Interviewer: The target is bacterial glycine cleavage system H protein: MNLPKELRYTEEHEWIEKLDGNKVRIGITDHAQSELGDIVFVELPEADAEVTANEPFGSVESVKTVSELYSPVSGKVLEVNAELEESPENVNDSPYGEGWMIVVEMSDPAQYDQLLSAEEYEKSVNS

The starting antibody Fv, numbered sequentially along each chain, is: VH: QVQLVQSGAEVKKPGSSVKVSCKASGYGTKFKSLSWVRQAPGQGLEYLGIIYFVAGVTNYNEKFKGRVTITADKSTSTAYMELSSLRSEDTAVYYCARLDRSSGSEGRRQDVWGQGTMVTVSS VL: DVVMTQSPLSLPVTLGQPASISCRSSQSLLKFRGHGRLYWFQQRPGQSPRRLIYKVSNRDSGVPDRFSGSGSGTDFTLKISRVEAEDVGVYYCMQYVEMPLTFGQGTKLEIK

Co-folded model of the target and the binder:
Amino acid sequence: MNLPKELRYTEEHEWIEKLDGNKVRIGITDHAQSELGDIVFVELPEADAEVTANEPFGSVESVKTVSELYSPVSGKVLEVNAELEESPENVNDSPYGEGWMIVVEMSDPAQYDQLLSAEEYEKSVNS
Amino acid sequence: QVQLVQSGAEVKKPGSSVKVSCKASGYGTKFKSLSWVRQAPGQGLEYLGIIYFVAGVTNYNEKFKGRVTITADKSTSTAYMELSSLRSEDTAVYYCARLDRSSGSEGRRQDVWGQGTMVTVSS
Amino acid sequence: DVVMTQSPLSLPVTLGQPASISCRSSQSLLKFRGHGRLYWFQQRPGQSPRRLIYKVSNRDSGVPDRFSGSGSGTDFTLKISRVEAEDVGVYYCMQYVEMPLTFGQGTKLEIK
């Protein structure tokens, strides 16, 4: 299973990358994109939107299914991957790279510490 | 405000085809996808398929087994649904719709339905 | 395909009384966490459908607060706390989790 060890994860199959300060970058795992199939549409919030931990921030639609995207942390959206509007397949092709979705400035940094390690996430997927 | 305007009613013979158009107009007319739904007289709603404009992908309800073809012309913001090998049970009102998948602003969250196109198949 | 089953199919209600419509899916609509993508539509006589509720329990803008949705997994409910004359029409549930999108059979609400 492709799981970068430096990332944190949720049971809802999001990955979280810690950036400078209280900023994080968020996307979905390689496992999630594989389960969803070919992504045809991604809906993301606007910059400056507020997101709340464990609440939806957007959605993905594949040829098979539509799924919510849940925020791992509370905060303010600083950046949105605008390329997903024209190239939603980046989520399939590069889930941890060009398939990133939002950058958030956390309002409660302690939430990051509650997220799963790569090992814990892999165990949750395999159980 | 966003509107979907459909082509007019059609009367068709069994075995023929019908092509219904659906033009998007109004504020924020760039649609990401459009769905087609039909309703036979006195009956419920039935999904036909969807077109995703950016991906260039269509997805069809397998019930129609290749009889339905959905296309779009991005330059005119118009989608088309063609149903071939018509049968009397295809008599229905055909709707195009933007079925919202999530919440949003500026009307993108709310569903938008065309006025419907009555297609009557009779011998 | 996910089969959506509504009950009742016909719902005569006395004006001002509550109404409740059930929708059951043939498989769980849960994806990740929270409720699935379960929607409720209203179709008034002679009109196109209109969405009332999105994602199980969220009312669309302009929908009166007497409408509420609830449920999880496979069992979902639309409630109208006090039926008004303008509520006459057919109500449909729809799932938007797995393609193809599927609707319930419809529940015709009438004032008796």

Designer: All structures and binding changes here are computed predictions, not laboratory measurements.

Interviewer: Heavy-chain Tyr52 rests against target Val40 and hydrogen-bonds to Glu61, while heavy-chain Ser102 hydrogen-bonds to target Glu43. Is it true that Tyr52Arg with Ser102Arg would impair recognition?

Designer: True, predicted recognition is greatly impaired. No reliable pose emerges to explain why, but placing arginines near acidic residues is apparently not enough.

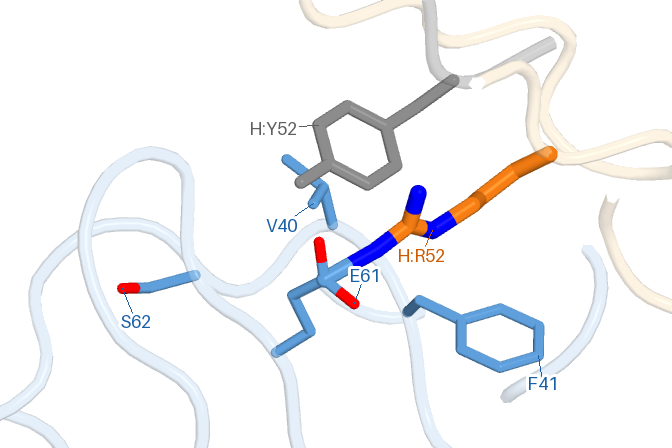
Heavy-chain Tyr52Arg near target Val40 and Glu61, with the old side chain gray, the new one orange and target residues blue. Each close-up shows one of several predicted models, with close polar atoms joined by dashes; the text goes by what most predictions agree on, which may be fewer bonds.

Interviewer: Light-chain Met99 touches target Glu61 and Lys64 and shares a backbone hydrogen bond with the latter. How would Met99Arg fare alongside heavy-chain Ser102Gly, which removes the hydroxyl bonded to target Glu43?

Designer: Likely far worse than the parent sequence. The binder's placement becomes uncertain, and I cannot separate the two effects.

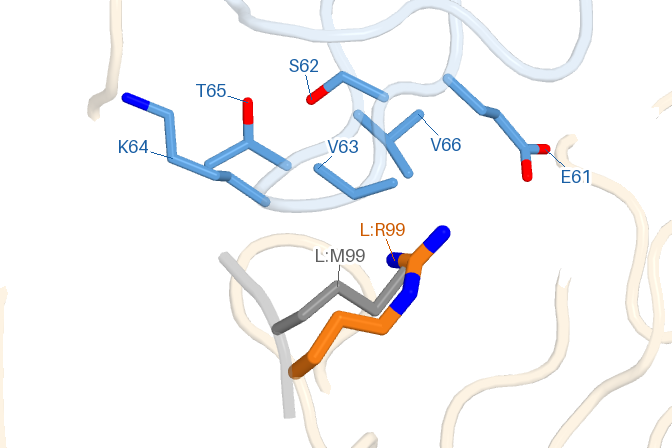
Light-chain Met99Arg beside target Glu61 through Val66.

Interviewer: Heavy-chain Arg101 contacts target Phe41 and Val66 and forms a salt bridge with Glu61. Light-chain Phe32 meets target His13 and Ser67. Do Arg101Asn and Phe32Leu push affinity up or down?

Designer: Up, by prediction, and this becomes the parent sequence. Heavy-chain Asn101 only grazes the target, as light-chain Leu32 does at target Glu12 and Tyr70. Heavy-chain Ser103 gains a hydrogen bond to target Glu43, while heavy-chain Lys32 loses its salt bridge to target Glu85. Smaller side chains may let the loops settle better, though neither substitution can be credited alone.

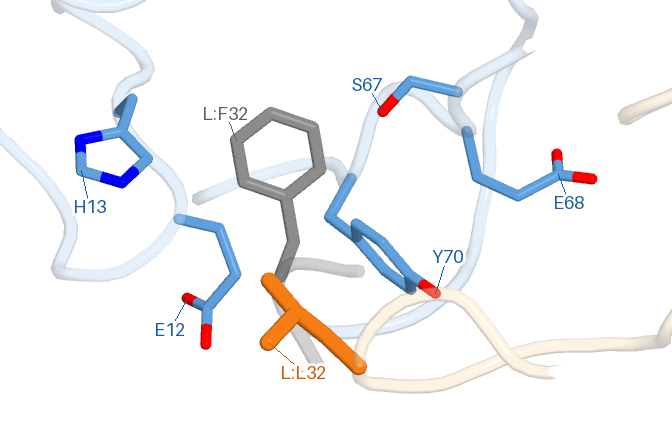
Light-chain Phe32Leu near target Glu12, His13, Ser67 and Tyr70.

Interviewer: Could heavy-chain Tyr52Trp, at target Val40 and Glu61, and light-chain Met99Arg, at target Lys64, give a tighter hold?

Designer: No, the modelled hold is much looser. Tryptophan keeps tyrosine's contacts and adds target Val63, while arginine pairs with target Glu61 and bonds to the Ser62 backbone. However, light-chain Tyr96 loses its packing against target Glu61, and heavy-chain Ser103 its backbone bond to target Glu43. The larger residues may disturb their neighbours.

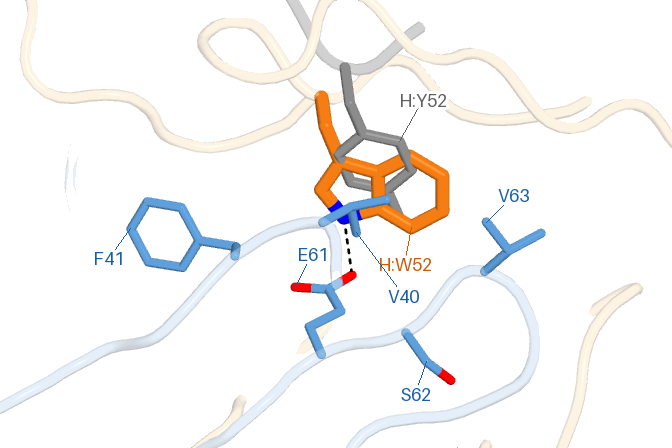
Heavy-chain Tyr52Trp near target Val40, Glu61 and Val63.

Interviewer: Light-chain Arg33 forms a salt bridge with target Glu12 and touches Asn54 and Tyr70. Does Arg33Met, with light-chain Met99Arg at target Lys64, strengthen or weaken the complex?

Designer: It weakens the predicted complex sharply. The new methionine reaches hydrophobic target residues Ile28, Ala32 and Leu36, but the salt bridge goes. Light-chain Arg99 bonds to the target's Ser62 backbone and loses the bond to Lys64. The added packing probably cannot repay those polar losses.

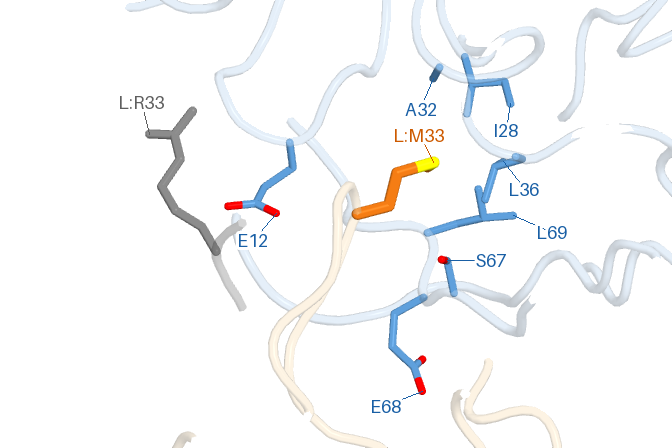
Light-chain Arg33Met near target Glu12, Ile28 and Leu36, with the old binder laid onto the new pose.

Interviewer: The backbone of light-chain Val97 hydrogen-bonds to target Thr65 and Val66, and that of light-chain Met99 to target Lys64. Would Val97Leu with Met99Arg impair recognition?

Designer: Yes, severe impairment is predicted. Bulkier side chains might upset that backbone pairing, but there is no dependable pose to confirm it.

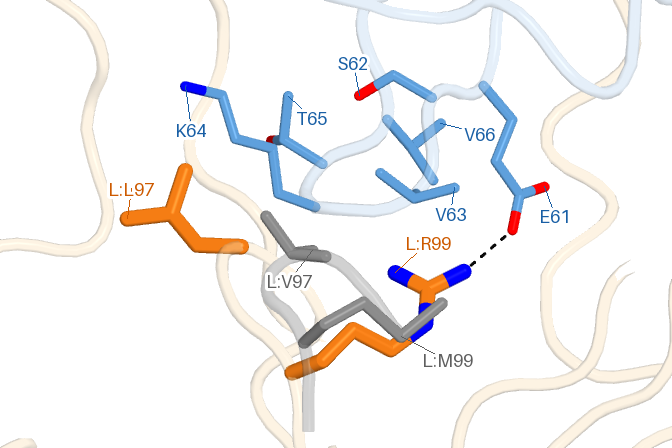
Light-chain Val97Leu and Met99Arg beside target Lys64, Thr65 and Val66.

Interviewer: Light-chain Arg37 pairs with target Glu68, hydrogen-bonds to Ser59 and touches Val66. How would Arg37Phe fare with light-chain Arg33Asn, which replaces the partner of target Glu12?

Designer: Likely worse than the parent sequence. Phenylalanine lies against target Val66 and Glu68, and asparagine against target Tyr70, but both salt bridges disappear. This acidic surface seems to prefer positive partners.

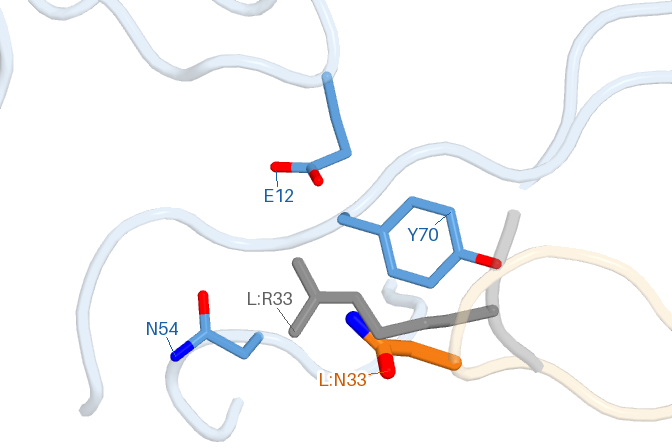
Light-chain Arg33Asn near target Glu12, Asn54 and Tyr70.

Interviewer: Heavy-chain Gly104 and Ser105, in CDR-H3, make no steady target contact. Which way do Gly104Val and Ser105Lys move affinity?

Designer: Up, as computed, so both join the parent sequence. Valine brushes target Glu43, Pro45, Phe57 and Gly58, and lysine brushes target Glu43 and Leu44. Such faint contacts explain little. Valine may restrict a flexible loop, or lysine may add attraction to the acidic surface.

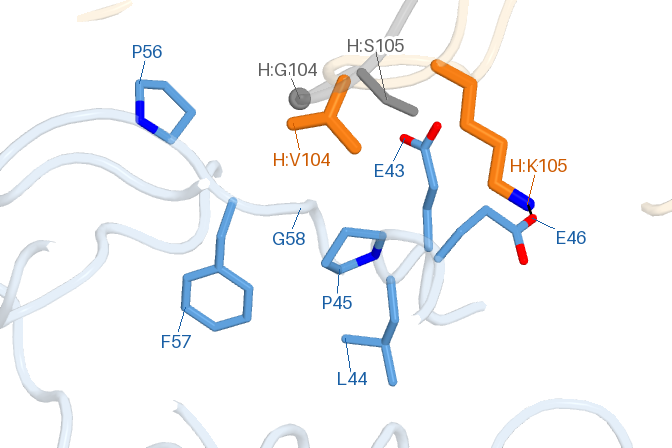
Heavy-chain Gly104Val and Ser105Lys near target Glu43, Leu44, Pro45 and Phe57.

Interviewer: Heavy-chain Lys32 now lies against target Phe41 and pairs with Glu61. Light-chain Arg33 bonds to the target's Glu12 backbone and touches Ser67. Could Lys32Gly with Arg33Met tighten the hold?

Designer: No, a looser hold is expected. Glycine loses the salt bridge and scarcely reaches target Phe41. Methionine exchanges arginine's contacts for target His13, Ile28 and Leu36 and a backbone bond to Glu68, which apparently does not make up the difference.

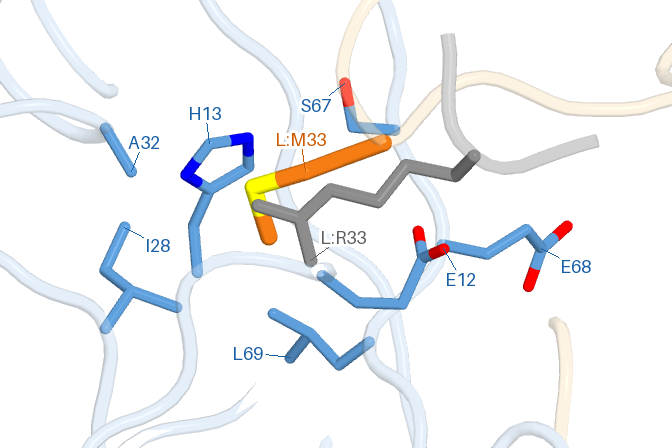
Light-chain Arg33Met near target Glu12, His13, Ile28 and Glu68.

Interviewer: Does light-chain Arg33Met, at target Glu12 and Ser67, strengthen or weaken the complex when combined with light-chain Arg37Phe, at target Val66 and Glu68?

Designer: The pair weakens it in the prediction. Methionine meets target Ile28 and Leu36, and phenylalanine stays against target Val66 and Glu68 without the salt bridge. Removing two positive charges probably costs more than the packing returns.

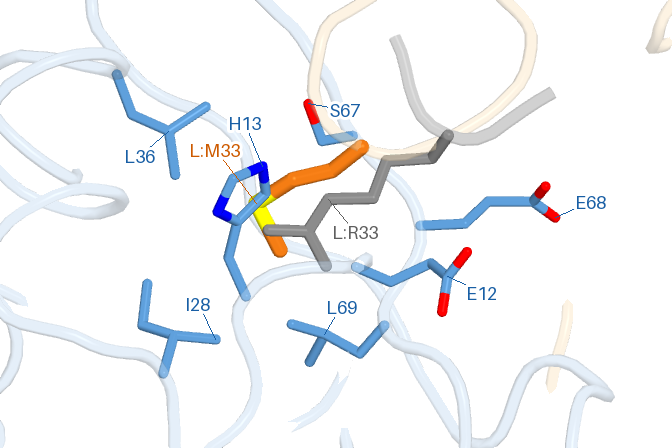
Light-chain Arg33Met near target Ile28, Leu36, Ser67 and Glu68.

Interviewer: Heavy-chain Ala55 touches target Val40, while light-chain Lys31 has no steady contact. Is it true that Ala55Val with Lys31Ser would impair recognition?

Designer: True, and the predicted loss is large. Without a trustworthy pose, crowding at target Val40 and reduced long-range attraction remain guesses.

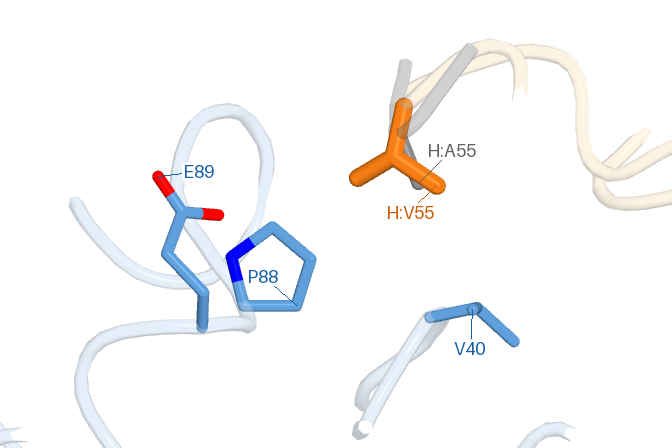
Heavy-chain Ala55Val near target Val40, Pro88 and Glu89.

Interviewer: How would the binder fare with light-chain Arg37Asp and Met99Lys, replacing the partners of target Glu68 and Lys64?

Designer: Likely much worse than the parent sequence. Aspartate loses the salt bridge, hardly reaches target Val66 and probably repels Glu68. Lysine keeps methionine's contacts and adds bonds to target Glu61 and Ser62. Still, every variant with a positive charge at light-chain position 99 fares badly, so either substitution could be responsible.

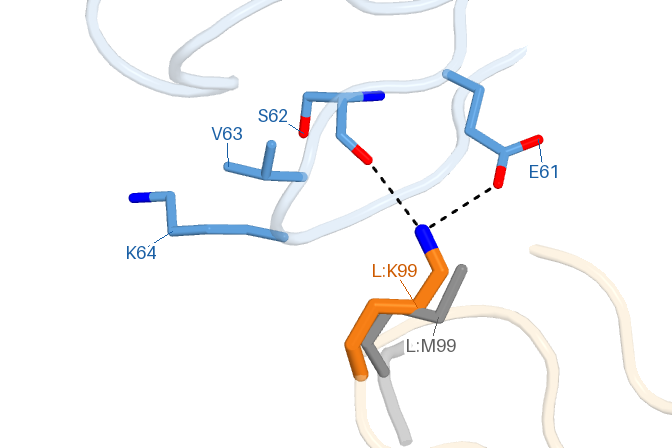
Light-chain Met99Lys near target Glu61, Ser62 and Lys64.

Interviewer: Heavy-chain Val54 touches target Glu86, and the backbone of light-chain Val97 bonds to target Thr65 and Val66. Do Val54Ile and Val97Tyr raise or lower affinity?

Designer: They lower predicted affinity substantially. Both new residues retain those contacts, leaving the loss unexplained.

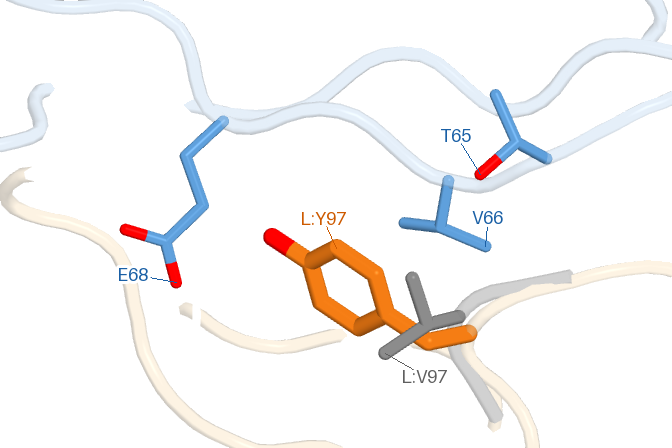
Light-chain Val97Tyr near target Thr65, Val66 and Glu68.

Interviewer: Heavy-chain Lys32 pairs with target Glu61, and light-chain Arg37 with target Glu68. Could Lys32Gly with Arg37Phe give a firmer grip?

Designer: No, the modelled grip loosens. Both salt bridges vanish, although phenylalanine keeps some packing. Heavy-chain Arg109 gains a bridge to target Glu43 and heavy-chain Val104 settles against target Pro45, seemingly too little compensation.

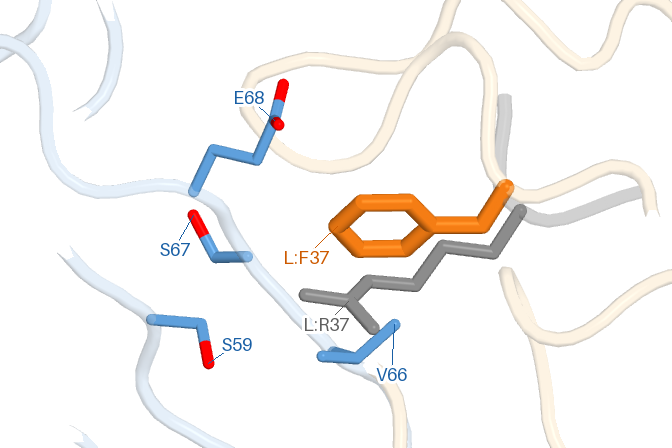
Light-chain Arg37Phe near target Ser59, Val66 and Glu68.

Interviewer: Heavy-chain Ser103 hydrogen-bonds to target Glu43 through both backbone and side chain, while light-chain Arg33 bonds to the target's Glu12 backbone. Does Ser103Ile with Arg33Ser strengthen or weaken the complex?

Designer: It weakens the predicted complex severely, and the pose is too uncertain to read. Isoleucine has no hydroxyl and serine lacks arginine's reach and charge, so lost polar contacts are a plausible cause.

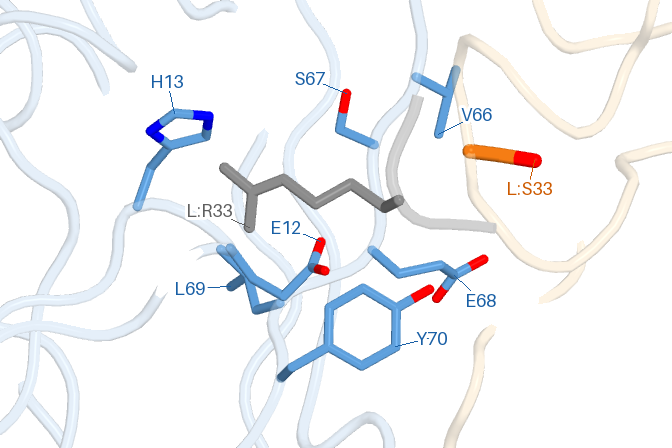
Light-chain Arg33Ser near target Glu12, His13 and Ser67, with the variant laid onto the earlier design's pose.

Interviewer: Heavy-chain Gln110 has no lasting contact with the target, whereas light-chain Arg33 meets target Glu12 and Ser67. Is it true that Gln110Asn with Arg33Met would impair recognition?

Designer: True, recognition is expected to suffer. Asparagine makes no steady contact either. Methionine rests against target His13 and Ser67 and forms a backbone bond with Glu68, but the bond to Glu12 goes. Losing the arginine is the likelier cause, though an indirect effect on CDR-H3 remains possible.

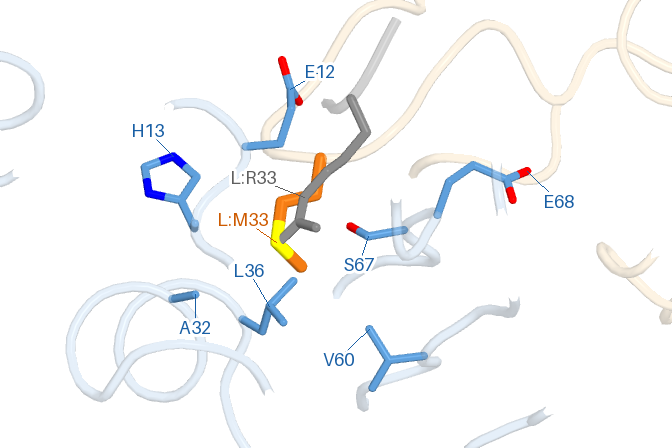
Light-chain Arg33Met near target Glu12, His13, Ser67 and Glu68.

Interviewer: Heavy-chain Lys32 and Tyr52 both engage target Glu61, and touch target Phe41 and Val40 respectively. How would the binder fare with Lys32Gly and Tyr52Trp?

Designer: Likely far worse than the parent sequence. Glycine loses the salt bridge, while tryptophan keeps the hydrogen bond and adds target Val63. Light-chain His35 also loses its bond to target Tyr70. The other Lys32Gly variants suffer less, suggesting that tryptophan fits poorly despite its contacts.

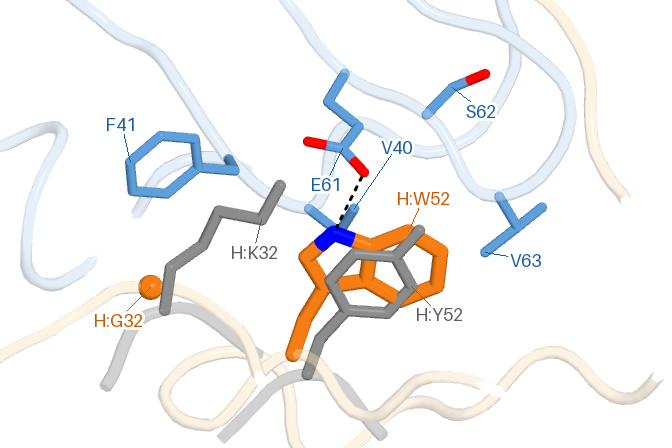
Heavy-chain Tyr52Trp and Lys32Gly near target Val40, Phe41, Glu61 and Val63.

Interviewer: Which design is best overall?

Designer: The one carrying heavy-chain Arg101Asn, Gly104Val and Ser105Lys with light-chain Phe32Leu. It is predicted to be far better than the start, with moderate confidence in its interface. Its sequence is: VH: QVQLVQSGAEVKKPGSSVKVSCKASGYGTKFKSLSWVRQAPGQGLEYLGIIYFVAGVTNYNEKFKGRVTITADKSTSTAYMELSSLRSEDTAVYYCARLDNSSVKEGRRQDVWGQGTMVTVSS VL: DVVMTQSPLSLPVTLGQPASISCRSSQSLLKLRGHGRLYWFQQRPGQSPRRLIYKVSNRDSGVPDRFSGSGSGTDFTLKISRVEAEDVGVYYCMQYVEMPLTFGQGTKLEIK

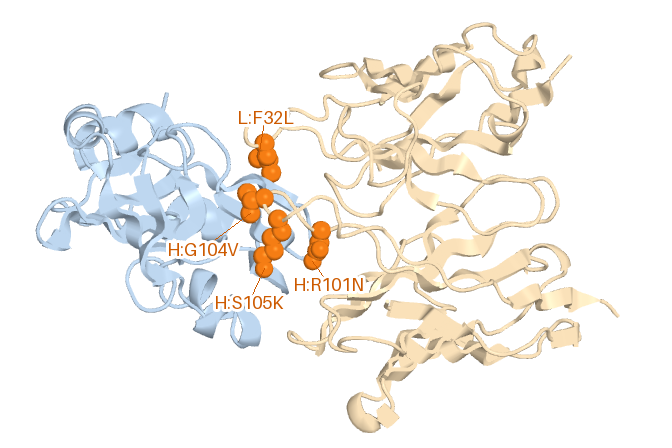
The final complex, with the target pale blue, the binder pale orange and side chains that differ from the start as orange spheres.

Interviewer: What does this target want from a binder?

Designer: The predictions favor positive side chains at particular places along its acidic face. Heavy-chain Lys30 pairs with target Glu86, heavy-chain Lys32 with target Glu61, and light-chain Arg37 and Lys55 with target Glu68, while light-chain Arg33 reaches target Glu12. Neutral hydrogen-bonding groups complete the polar network: heavy-chain Tyr52 and light-chain Tyr96 at target Glu61, heavy-chain Ser102 and Ser103 at target Glu43, and light-chain His35 at target Tyr70.

They also favor small hydrophobic residues at heavy-chain positions 54, 55 and 57, against target Glu86 and Val40, and keeping light-chain Val97 and Met99, whose backbones pair with target Lys64 through Val66. The retained substitutions are supported only as pairs, and touch the target lightly.

The patterns to avoid, each seen alongside a second substitution, are removing the charge at heavy-chain 32 or light-chain 33 and 37, enlarging heavy-chain 52 or light-chain 97, and putting a positive residue at light-chain 99. An extra salt bridge or hydrophobic contact does not by itself improve predicted binding.